# Editing a minibinder against a MutH/Sau3AI family endonuclease

The target was a MutH/Sau3AI family endonuclease from Flavobacteriaceae, possibly a single domain of it.

Target sequence: MIFTIFTNAILGLKLGQKIEEFEKADIQVKTIRLKENNLPKEDISFPTFEYQELIETDWEDSDLKNILESKFFFVFYQFKGESLILRKVKFWNMPHSDILEAKNVWEAMVKTVSNGEIVKEVTEKGVRKTYFPKKTKNRVSHVRPHARNSADTYDLPVADKLTGLTEYTKHCFWLNASYVKDEIYLK

Starting binder sequence: QEDEDESRRSEEIEFMVALIEEVQRELRNNGDDMSPEDIRLLRRLLQWLARRLRKNGVNVPVSFAFSRQ

Here is the predicted structure of the unmutated complex.
Amino acid sequence: MIFTIFTNAILGLKLGQKIEEFEKADIQVKTIRLKENNLPKEDISFPTFEYQELIETDWEDSDLKNILESKFFFVFYQFKGESLILRKVKFWNMPHSDILEAKNVWEAMVKTVSNGEIVKEVTEKGVRKTYFPKKTKNRVSHVRPHARNSADTYDLPVADKLTGLTEYTKHCFWLNASYVKDEIYLK
Amino acid sequence: QEDEDESRRSEEIEFMVALIEEVQRELRNNGDDMSPEDIRLLRRLLQWLARRLRKNGVNVPVSFAFSRQ
């Protein structure tokens, strides 16, 4: 069964681009692949943010707020062995209280970048641990890399205090897989 | 190549049929709790899917009228 590869490309492009009213409504089409236990296989990524733009923009004008206030059309598939089975489709708008939870993540990220407090430590193996908002600290959202490789970067407005770095790997905001399961799929 | 294209088209048709069924199920099960705009958008999606299936020689009966008293 090859629903995964073609479905993601066809549905995302055609629903968002071909149905006039979907295009005009700025509907965010999201295809979700659920594990057998109903947990999405991956968190939901959004477009990457530029660090300079992030700290220059008020929440009210931010890309994140604009995306989260959009109407979503979810298409849920579930793995059954190696096959994907279409399980559910639904329109969904994020509850305002959950948008505010995501705003907390955004505010933490703005603070981290503005203060030049990106890297918390570099481990003995050379792994850079960051102060970026973690999935375990917020029910709704977190910040994680979304880049081709570690050299795929944006400039930092403030050099990192620990490392002196003036650029950092591209990141985006994500919706947590558990949030998608509990508040969208199962509801 | 030709076999792969036929298989791919068949899977796309199967997907569109399945999607019609799931949209209709959502309307049946949750339509009373949907906004008029959401219902209208789902009806537009059904229309779009039905048209594409007909272009591929597949007719799926789809009701765009919902009985309400």
């Amino acid at each position: 069964m090859i629903f995964t590869i073609f479905t993601n490309a066809i549905l995302g492009l055609k629903l968002g681009q071909k149905i006039e009213e979907f295009e005009k409504a700025d509907i965010q089409v999201k295809t979700i692949r659920l594990k057998e236990n109903n947990l999405p296989k991956e968190d939901i990524s959004f477009p990457t943010f530029e660090y300079q733009e992030l700290i220059e923009t008020d929440w009210e004008d931010s890309d994140l707020k604009n995306i989260l206030e959009s109407k979503f059309f979810f298409v849920f598939y579930q793995f059954k062995g190696e096959s994907l089975i279409l399980r559910k489709v639904k329109f969904w708008n994020m509850p305002h209280s959950d948008i505010l939870e995501a705003k907390n993540v955004w505010e933490a990220m703005v603070k981290t970048v503005s203060n030049g407090e990106i890297v918390k430590e570099v481990t003995e193996k050379g792994v850079r641990k960051t102060y970026f908002p973690k999935k375990t600290k917020n029910r709704v959202s977190h910040v994680r890399p979304h880049a081709r490789n570690s050299a795929d970067t944006y400039d930092l407005p403030v050099a990192d205090k620990l490392t002196g770095l003036t650029e950092y790997t591209k990141h985006c905001f994500w919706l947590n897989a558990s949030y998608v399961k509990d508040e969208i799929y199962l509801k | 190549q030709e076999d792969e294209d036929e298989s791919r088209r068949s899977e796309e048709i199967e997907f569109m049929v399945a999607l019609i069924e799931e949209v209709q199920r959502e309307l049946r099960n949750n339509g009373d709790d949907m906004s008029p705009e959401d219902i209208r958008l789902l009806r537009r999606l059904l229309q779009w899917l039905a048209r594409r299936l007909r272009k591929n020689g597949v007719n799926v009966p789809v009701s765009f009228a919902f009985s309400r008293q």

Nothing here was measured: the structures and outcomes alike came from computational prediction.

1. For Glu22Ala, in the binder's first helix, the computed result was tighter binding to the target. The glutamate had rested against the target's strand residues Leu86, Arg87 and Val89. Alanine kept the two hydrophobic contacts, and binder Arg25 gained a hydrogen bond to the backbone of target Arg87, although binder Phe15 lost touch with target Tyr77. A small nonpolar side chain probably suited this patch better than a carboxylate. The edit was carried forward.

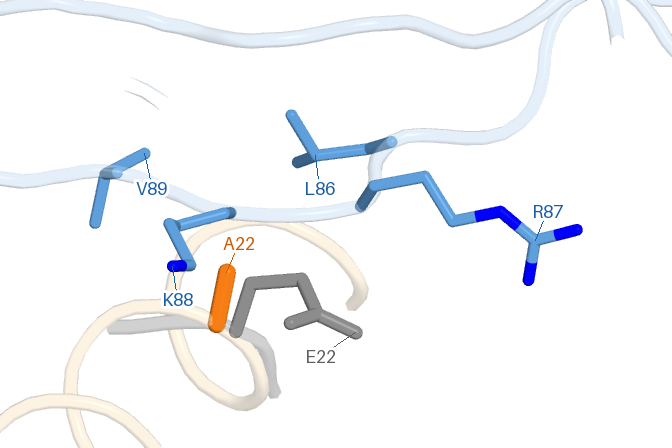
Glu22Ala is shown beside target Leu86, Arg87, Lys88 and Val89, with the old side chain gray, the new one orange and target residues blue. Each close-up shows one of several predicted models, with close polar atoms joined by dashes; the discussion ignores those that don't recur across predictions.

2. With Glu11Ala, Phe15Gln and Leu41Tyr, the binder's predicted engagement with the target was severely impaired, and no reliable complex emerged. In the first helix, Glu11 had touched target Phe3 and hydrogen-bonded to Thr4, while Phe15 had lain against target Leu11 and Gly12. In the second helix, Leu41 had met target Phe22 and Phe91. A lost hydrogen bond or a crowded aromatic site could have been responsible, but the effects could not be separated. The edits were dropped.

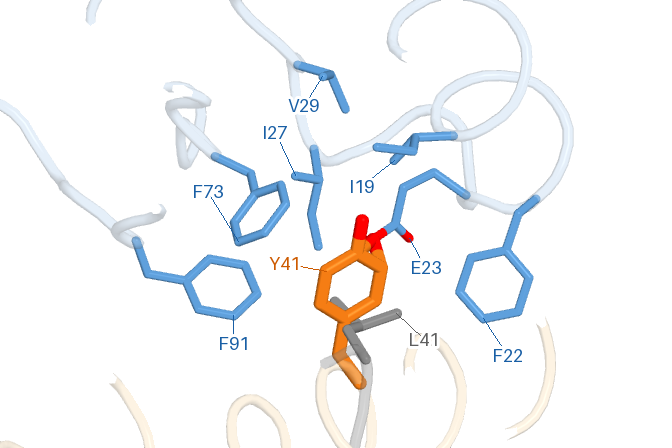
Leu41Tyr is shown among target residues including Phe22, Ile27, Phe73 and Phe91.

3. Phe15Gln alone in the binder left predicted binding about as it was. Where the ring had covered target Leu11 and Gly12, glutamine touched Thr7 and Leu11 and hydrogen-bonded to Tyr77. Binder Glu12 lost contact with target Leu11. The polar bond may have made up for the lost hydrophobic surface, and this edit by itself did not account for step 2. It was not kept here.

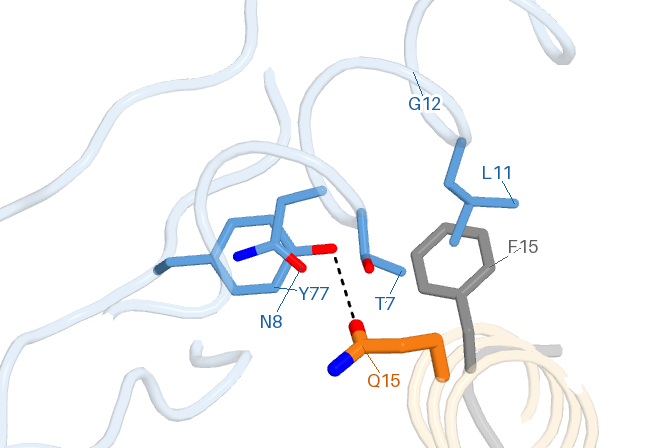
Phe15Gln is shown with target Thr7, Asn8, Leu11, Gly12 and Tyr77.

4. As far as binding the target went, Val23Gln was predicted to be highly detrimental. This first-helix valine had sat against target Val89, and with glutamine the binder could not be placed with any confidence. A longer side chain ending in an amide probably fitted poorly into a close hydrophobic contact. Valine stayed.

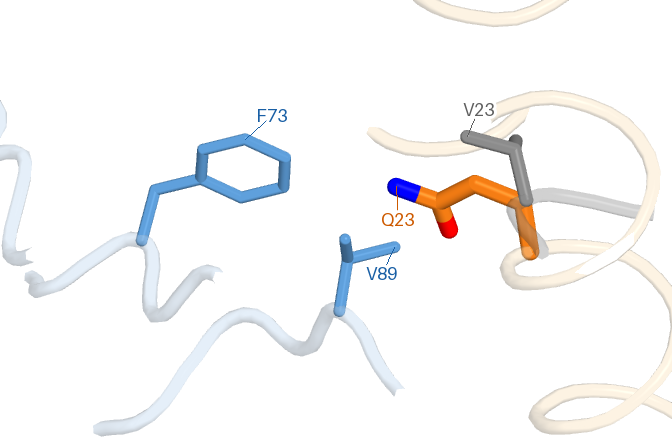
Val23Gln is shown near target Phe73 and Val89.

5. Phe15Gln, Leu42Ser and Lys55Ala together greatly improved predicted binding. Gln15 exchanged the old contacts with target Leu11 and Gly12 for contacts with Phe3 and Leu11 and a hydrogen bond to Asn8. In the second helix, Leu42 had pressed against target Phe73 and Phe91, whereas serine only grazed Phe91. Position 55 had no lasting contact in either form. Binder Glu37 gained a salt bridge with target Lys71 and binder Leu41 reached target Ile27, while some first-helix contacts lapsed. Less bulk at 42 may have let the second helix settle differently, but no single edit could take the credit. All three were carried forward.

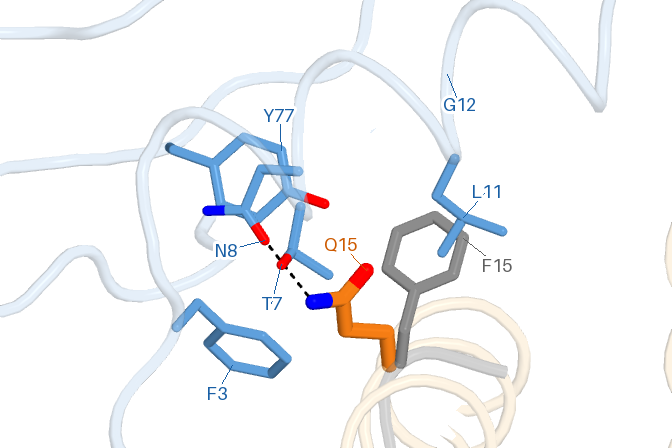
Phe15Gln is shown with target Phe3, Thr7, Asn8, Leu11, Gly12 and Tyr77.

6. Ser7Ala, Arg8Glu and Ala18Asp, all in the first helix, were likely detrimental to binding relative to the best design so far. Positions 7 and 8 made no persistent target contact before or after. Ala18 had lain against target Phe3, but aspartate merely brushed Leu86, and binder Gln15 also lost Phe3. A charge beside these hydrophobic residues was a plausible cause, though it was not tested alone. The set was discarded.

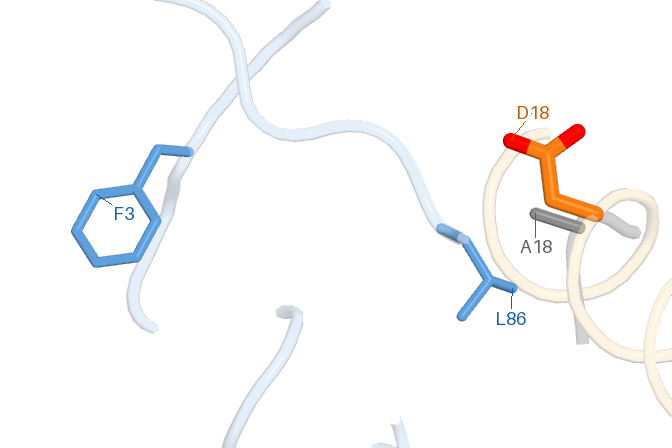
Ala18Asp is shown beside target Phe3 and Leu86.

7. For Glu12Gln, Ala22Ile and Ser42Arg, the computed result was much weaker binding, with no dependable bound arrangement. Beforehand, binder Glu12 had just reached target Lys14, Ala22 had fitted against Leu86 and Val89, and Ser42 had skimmed Phe91. Branched isoleucine or long, charged arginine might have crowded sites that had accommodated small residues, but the cause remained unresolved. None was kept.

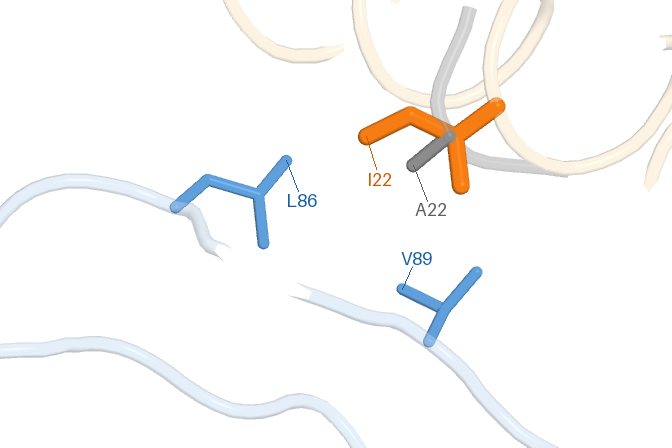
Ala22Ile is shown next to target Leu86 and Val89.

8. When the binder took on Leu53Ala, its predicted engagement with the target was impaired. Neither side chain at this second-helix position held a contact with the target. Elsewhere, binder Gln15 lost its hydrogen bond to target Asn8, and binder Leu45 gained contact with target Ile19. These shifts did not clearly explain the result; the leucine may have supported the binder's own fold. It was retained.

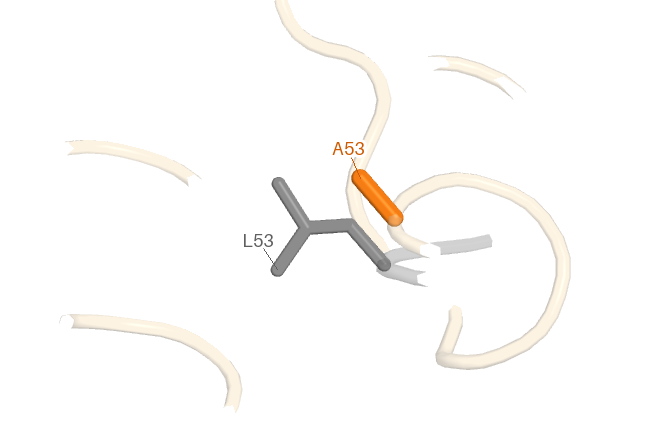
Leu53Ala is shown with no target residue close enough to draw.

9. Asp33Asn, at the end of the binder's first helix, left modelled binding essentially unchanged. Neither residue engaged the target. Binder Gln15 lost its contacts with target Phe3 and Asn8, and binder Arg52 came near the similarly charged target Lys18. The lack of any net effect suggested that those Gln15 contacts were dispensable. The edit was not adopted.

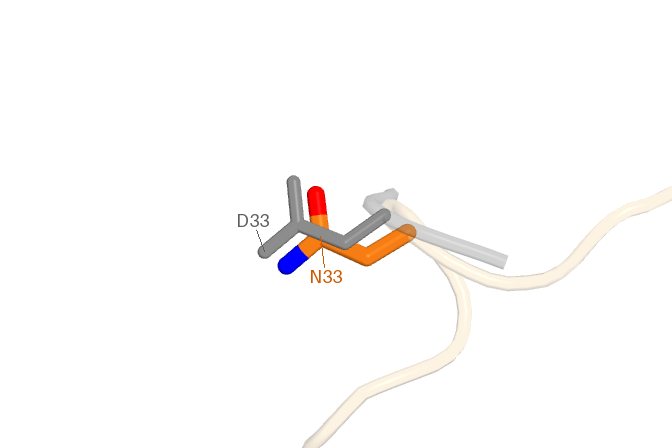
Asp33Asn is shown with no target residue within drawing range.

10. For binding the target, Arg8Glu, Asp32Asn and Arg44Val were predicted to be beneficial. Positions 8 and 32 remained clear of the interface. In the second helix, Arg44 had both leaned on target Glu21 and formed a salt bridge with it, and valine kept only the packing. Binder Gln15 gained target Tyr77 while losing its bond to Asn8, and binder Leu19 gained target Leu15. The salt bridge from binder Glu37 to target Lys71 disappeared, and binder Arg52 approached the positive target Lys14. Better first-helix packing may have outweighed the lost salt bridges, but the gain could not be assigned to one edit. All three were carried forward.

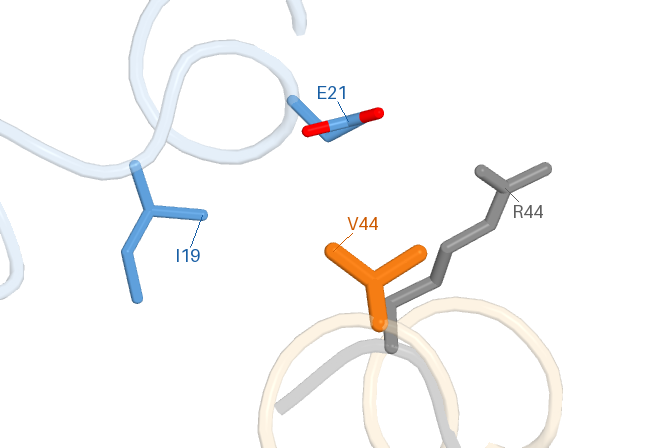
Arg44Val is shown beside target Ile19 and Glu21.

11. Leu19Glu greatly weakened predicted binding. This first-helix leucine had nestled among target Leu11, Leu15 and Leu86, while glutamate made only glancing contact with Leu11, Tyr77 and Leu86. Binder Glu11 and Gln15 also lost their packing on target Thr7, and binder Glu12 lost its salt bridge to target Lys14. Burying a carboxylate among leucines is costly, which probably loosened this stretch of helix. Leucine stayed.

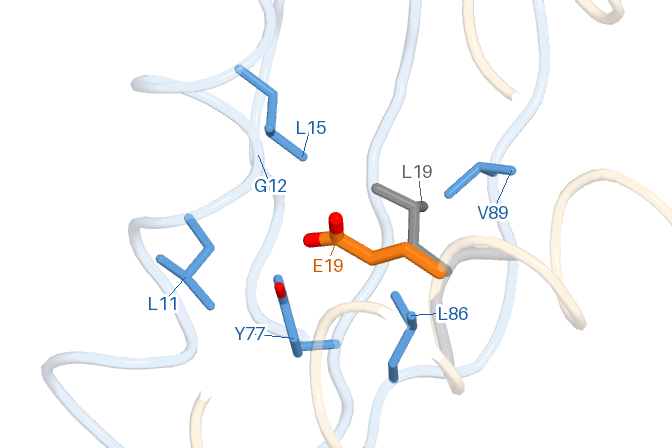
Leu19Glu is shown among target Leu11, Gly12, Leu15, Tyr77, Leu86 and Val89.

12. Arg52Gln, Asn59Thr and Ser63Asp were likely neutral for binding compared with the best design so far. Glutamine removed the positive charge that the second helix had held near target Lys14 and formed no stable contact of its own. Positions 59 and 63, in the binder's trailing loop, stayed off the target. The apparent repulsion therefore seemed to have cost little. The edits were set aside.

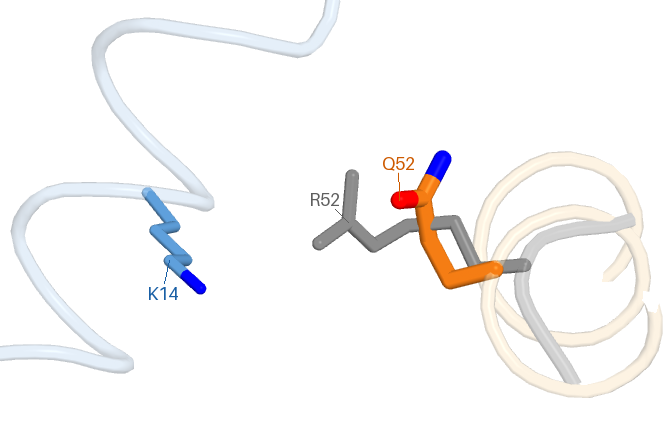
Arg52Gln is shown near target Lys14.

13. For Glu2Pro, computed binding was about the same. Neither residue made regular contact with the target. Proline disrupts the middle of a helix but is often tolerated in its first turn, which may have been why it mattered so little here. It was not carried forward.

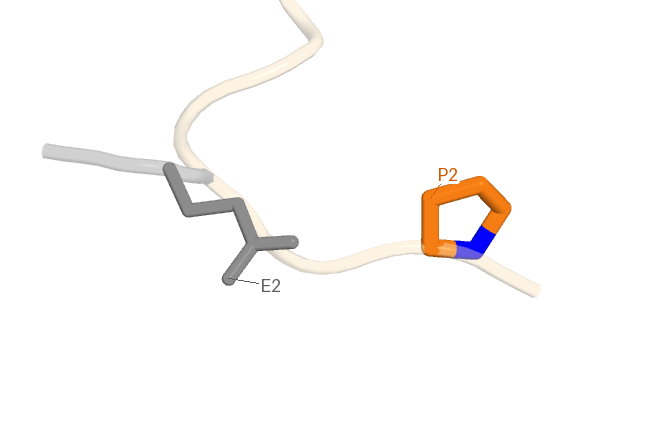
Glu2Pro is shown with the old binder laid onto the new pose and no target residue close enough to draw.

14. With Ser42Asp, Leu45Phe and Arg52His in the second helix, predicted engagement was badly impaired, and no trustworthy complex was obtained. Ser42 had lightly touched target Phe91, Leu45 had fitted against Phe22 and Phe73, and Arg52 had been near Lys14. Step 12 suggested that the arginine was replaceable. Suspicion thus fell on a charge or an extra ring beside the target's phenylalanines, though neither was isolated. The edits were dropped.

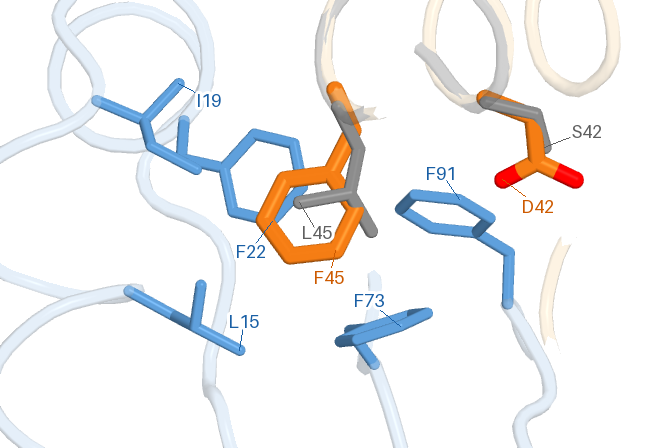
Leu45Phe and Ser42Asp are shown on the earlier design's pose, with target Leu15, Ile19, Phe22, Phe73 and Phe91.

15. Phe64Leu, in the binder's trailing loop, left predicted binding much as it was. Neither side chain settled against the target, so exchanging one hydrophobic residue for another presumably changed little at the interface. The edit was not kept.

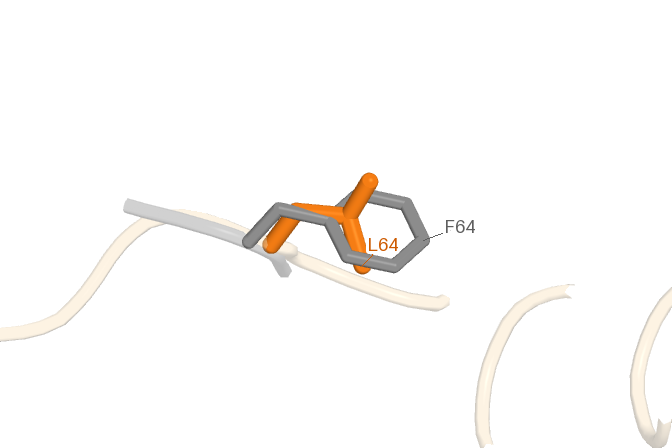
Phe64Leu is shown with no target residue near enough to include.

16. As far as binding went, Val23Phe, Arg25Gln and Leu41Met were predicted to be strongly detrimental. Phenylalanine extended valine's contact with target Val89 to Phe73 and Phe91. Glutamine lost the arginine's hydrogen bond to the backbone of target Arg87. Methionine kept leucine's contacts with target Phe22, Ile27 and Phe91 but exchanged Lys71 for Glu21. Binder Ala22 shifted from target Val89 to Leu86, and binder Gln15 lost target Tyr77. The larger ring may have displaced the first helix, or the lost hydrogen bond may have mattered more. None of the edits was kept.

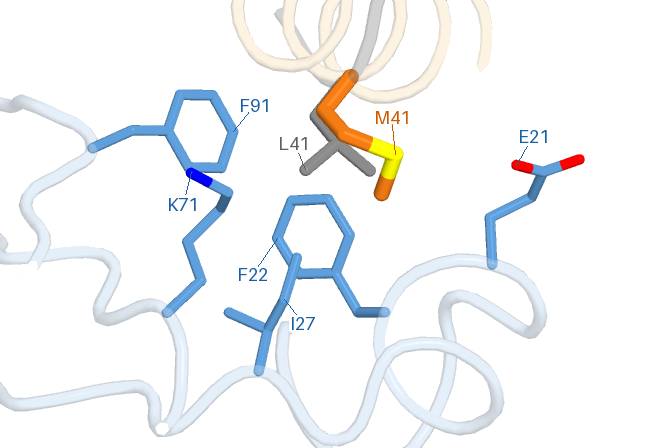
Leu41Met is shown with target Glu21, Phe22, Ile27, Lys71 and Phe91.

The best design overall came from step 10 and was predicted to bind far better than the start, with a confidently modelled interface. It carried Arg8Glu, Phe15Gln, Glu22Ala, Asp32Asn, Leu42Ser, Arg44Val and Lys55Ala.

Final binder sequence: QEDEDESERSEEIEQMVALIEAVQRELRNNGNDMSPEDIRLSRVLLQWLARRLRANGVNVPVSFAFSRQ

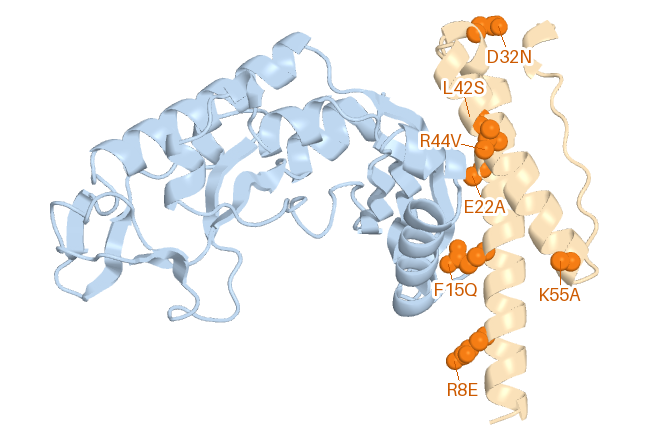
The final complex is shown with the target pale blue, the binder pale orange and side chains that differ from the start as orange spheres.

The predictions favored two helices presenting closely fitted nonpolar side chains. On the binder's first helix, single edits supported leucine at 19 among target Leu11, Leu15 and Leu86, and alanine at 22 and valine at 23 against target Val89. Ala18 lay beside target Phe3 and Leu86. On the second helix, Leu41 and Leu45 covered the patch formed by target Phe22, Phe73 and Phe91, and Trp48 lay over target Leu15, Lys18 and Ile19. A small serine at 42 and valine at 44 belonged to favored combinations.

Polar contacts bordered this core. Binder Glu11 hydrogen-bonded to target Thr4 and Thr7, Gln15 to Tyr77, and Arg25 to the backbone of Arg87. Binder Glu12 and Asp38 formed salt bridges with target Lys14 and Lys71, respectively.

The predictions most clearly disfavored glutamate at binder position 19 and glutamine at 23, and also favored keeping Leu53 despite its lack of target contact. Charge at 18 or 42 and bulkier or differently shaped side chains at 22, 23, 41 or 45 appeared in combinations that fared worse, making them more tentative things to avoid.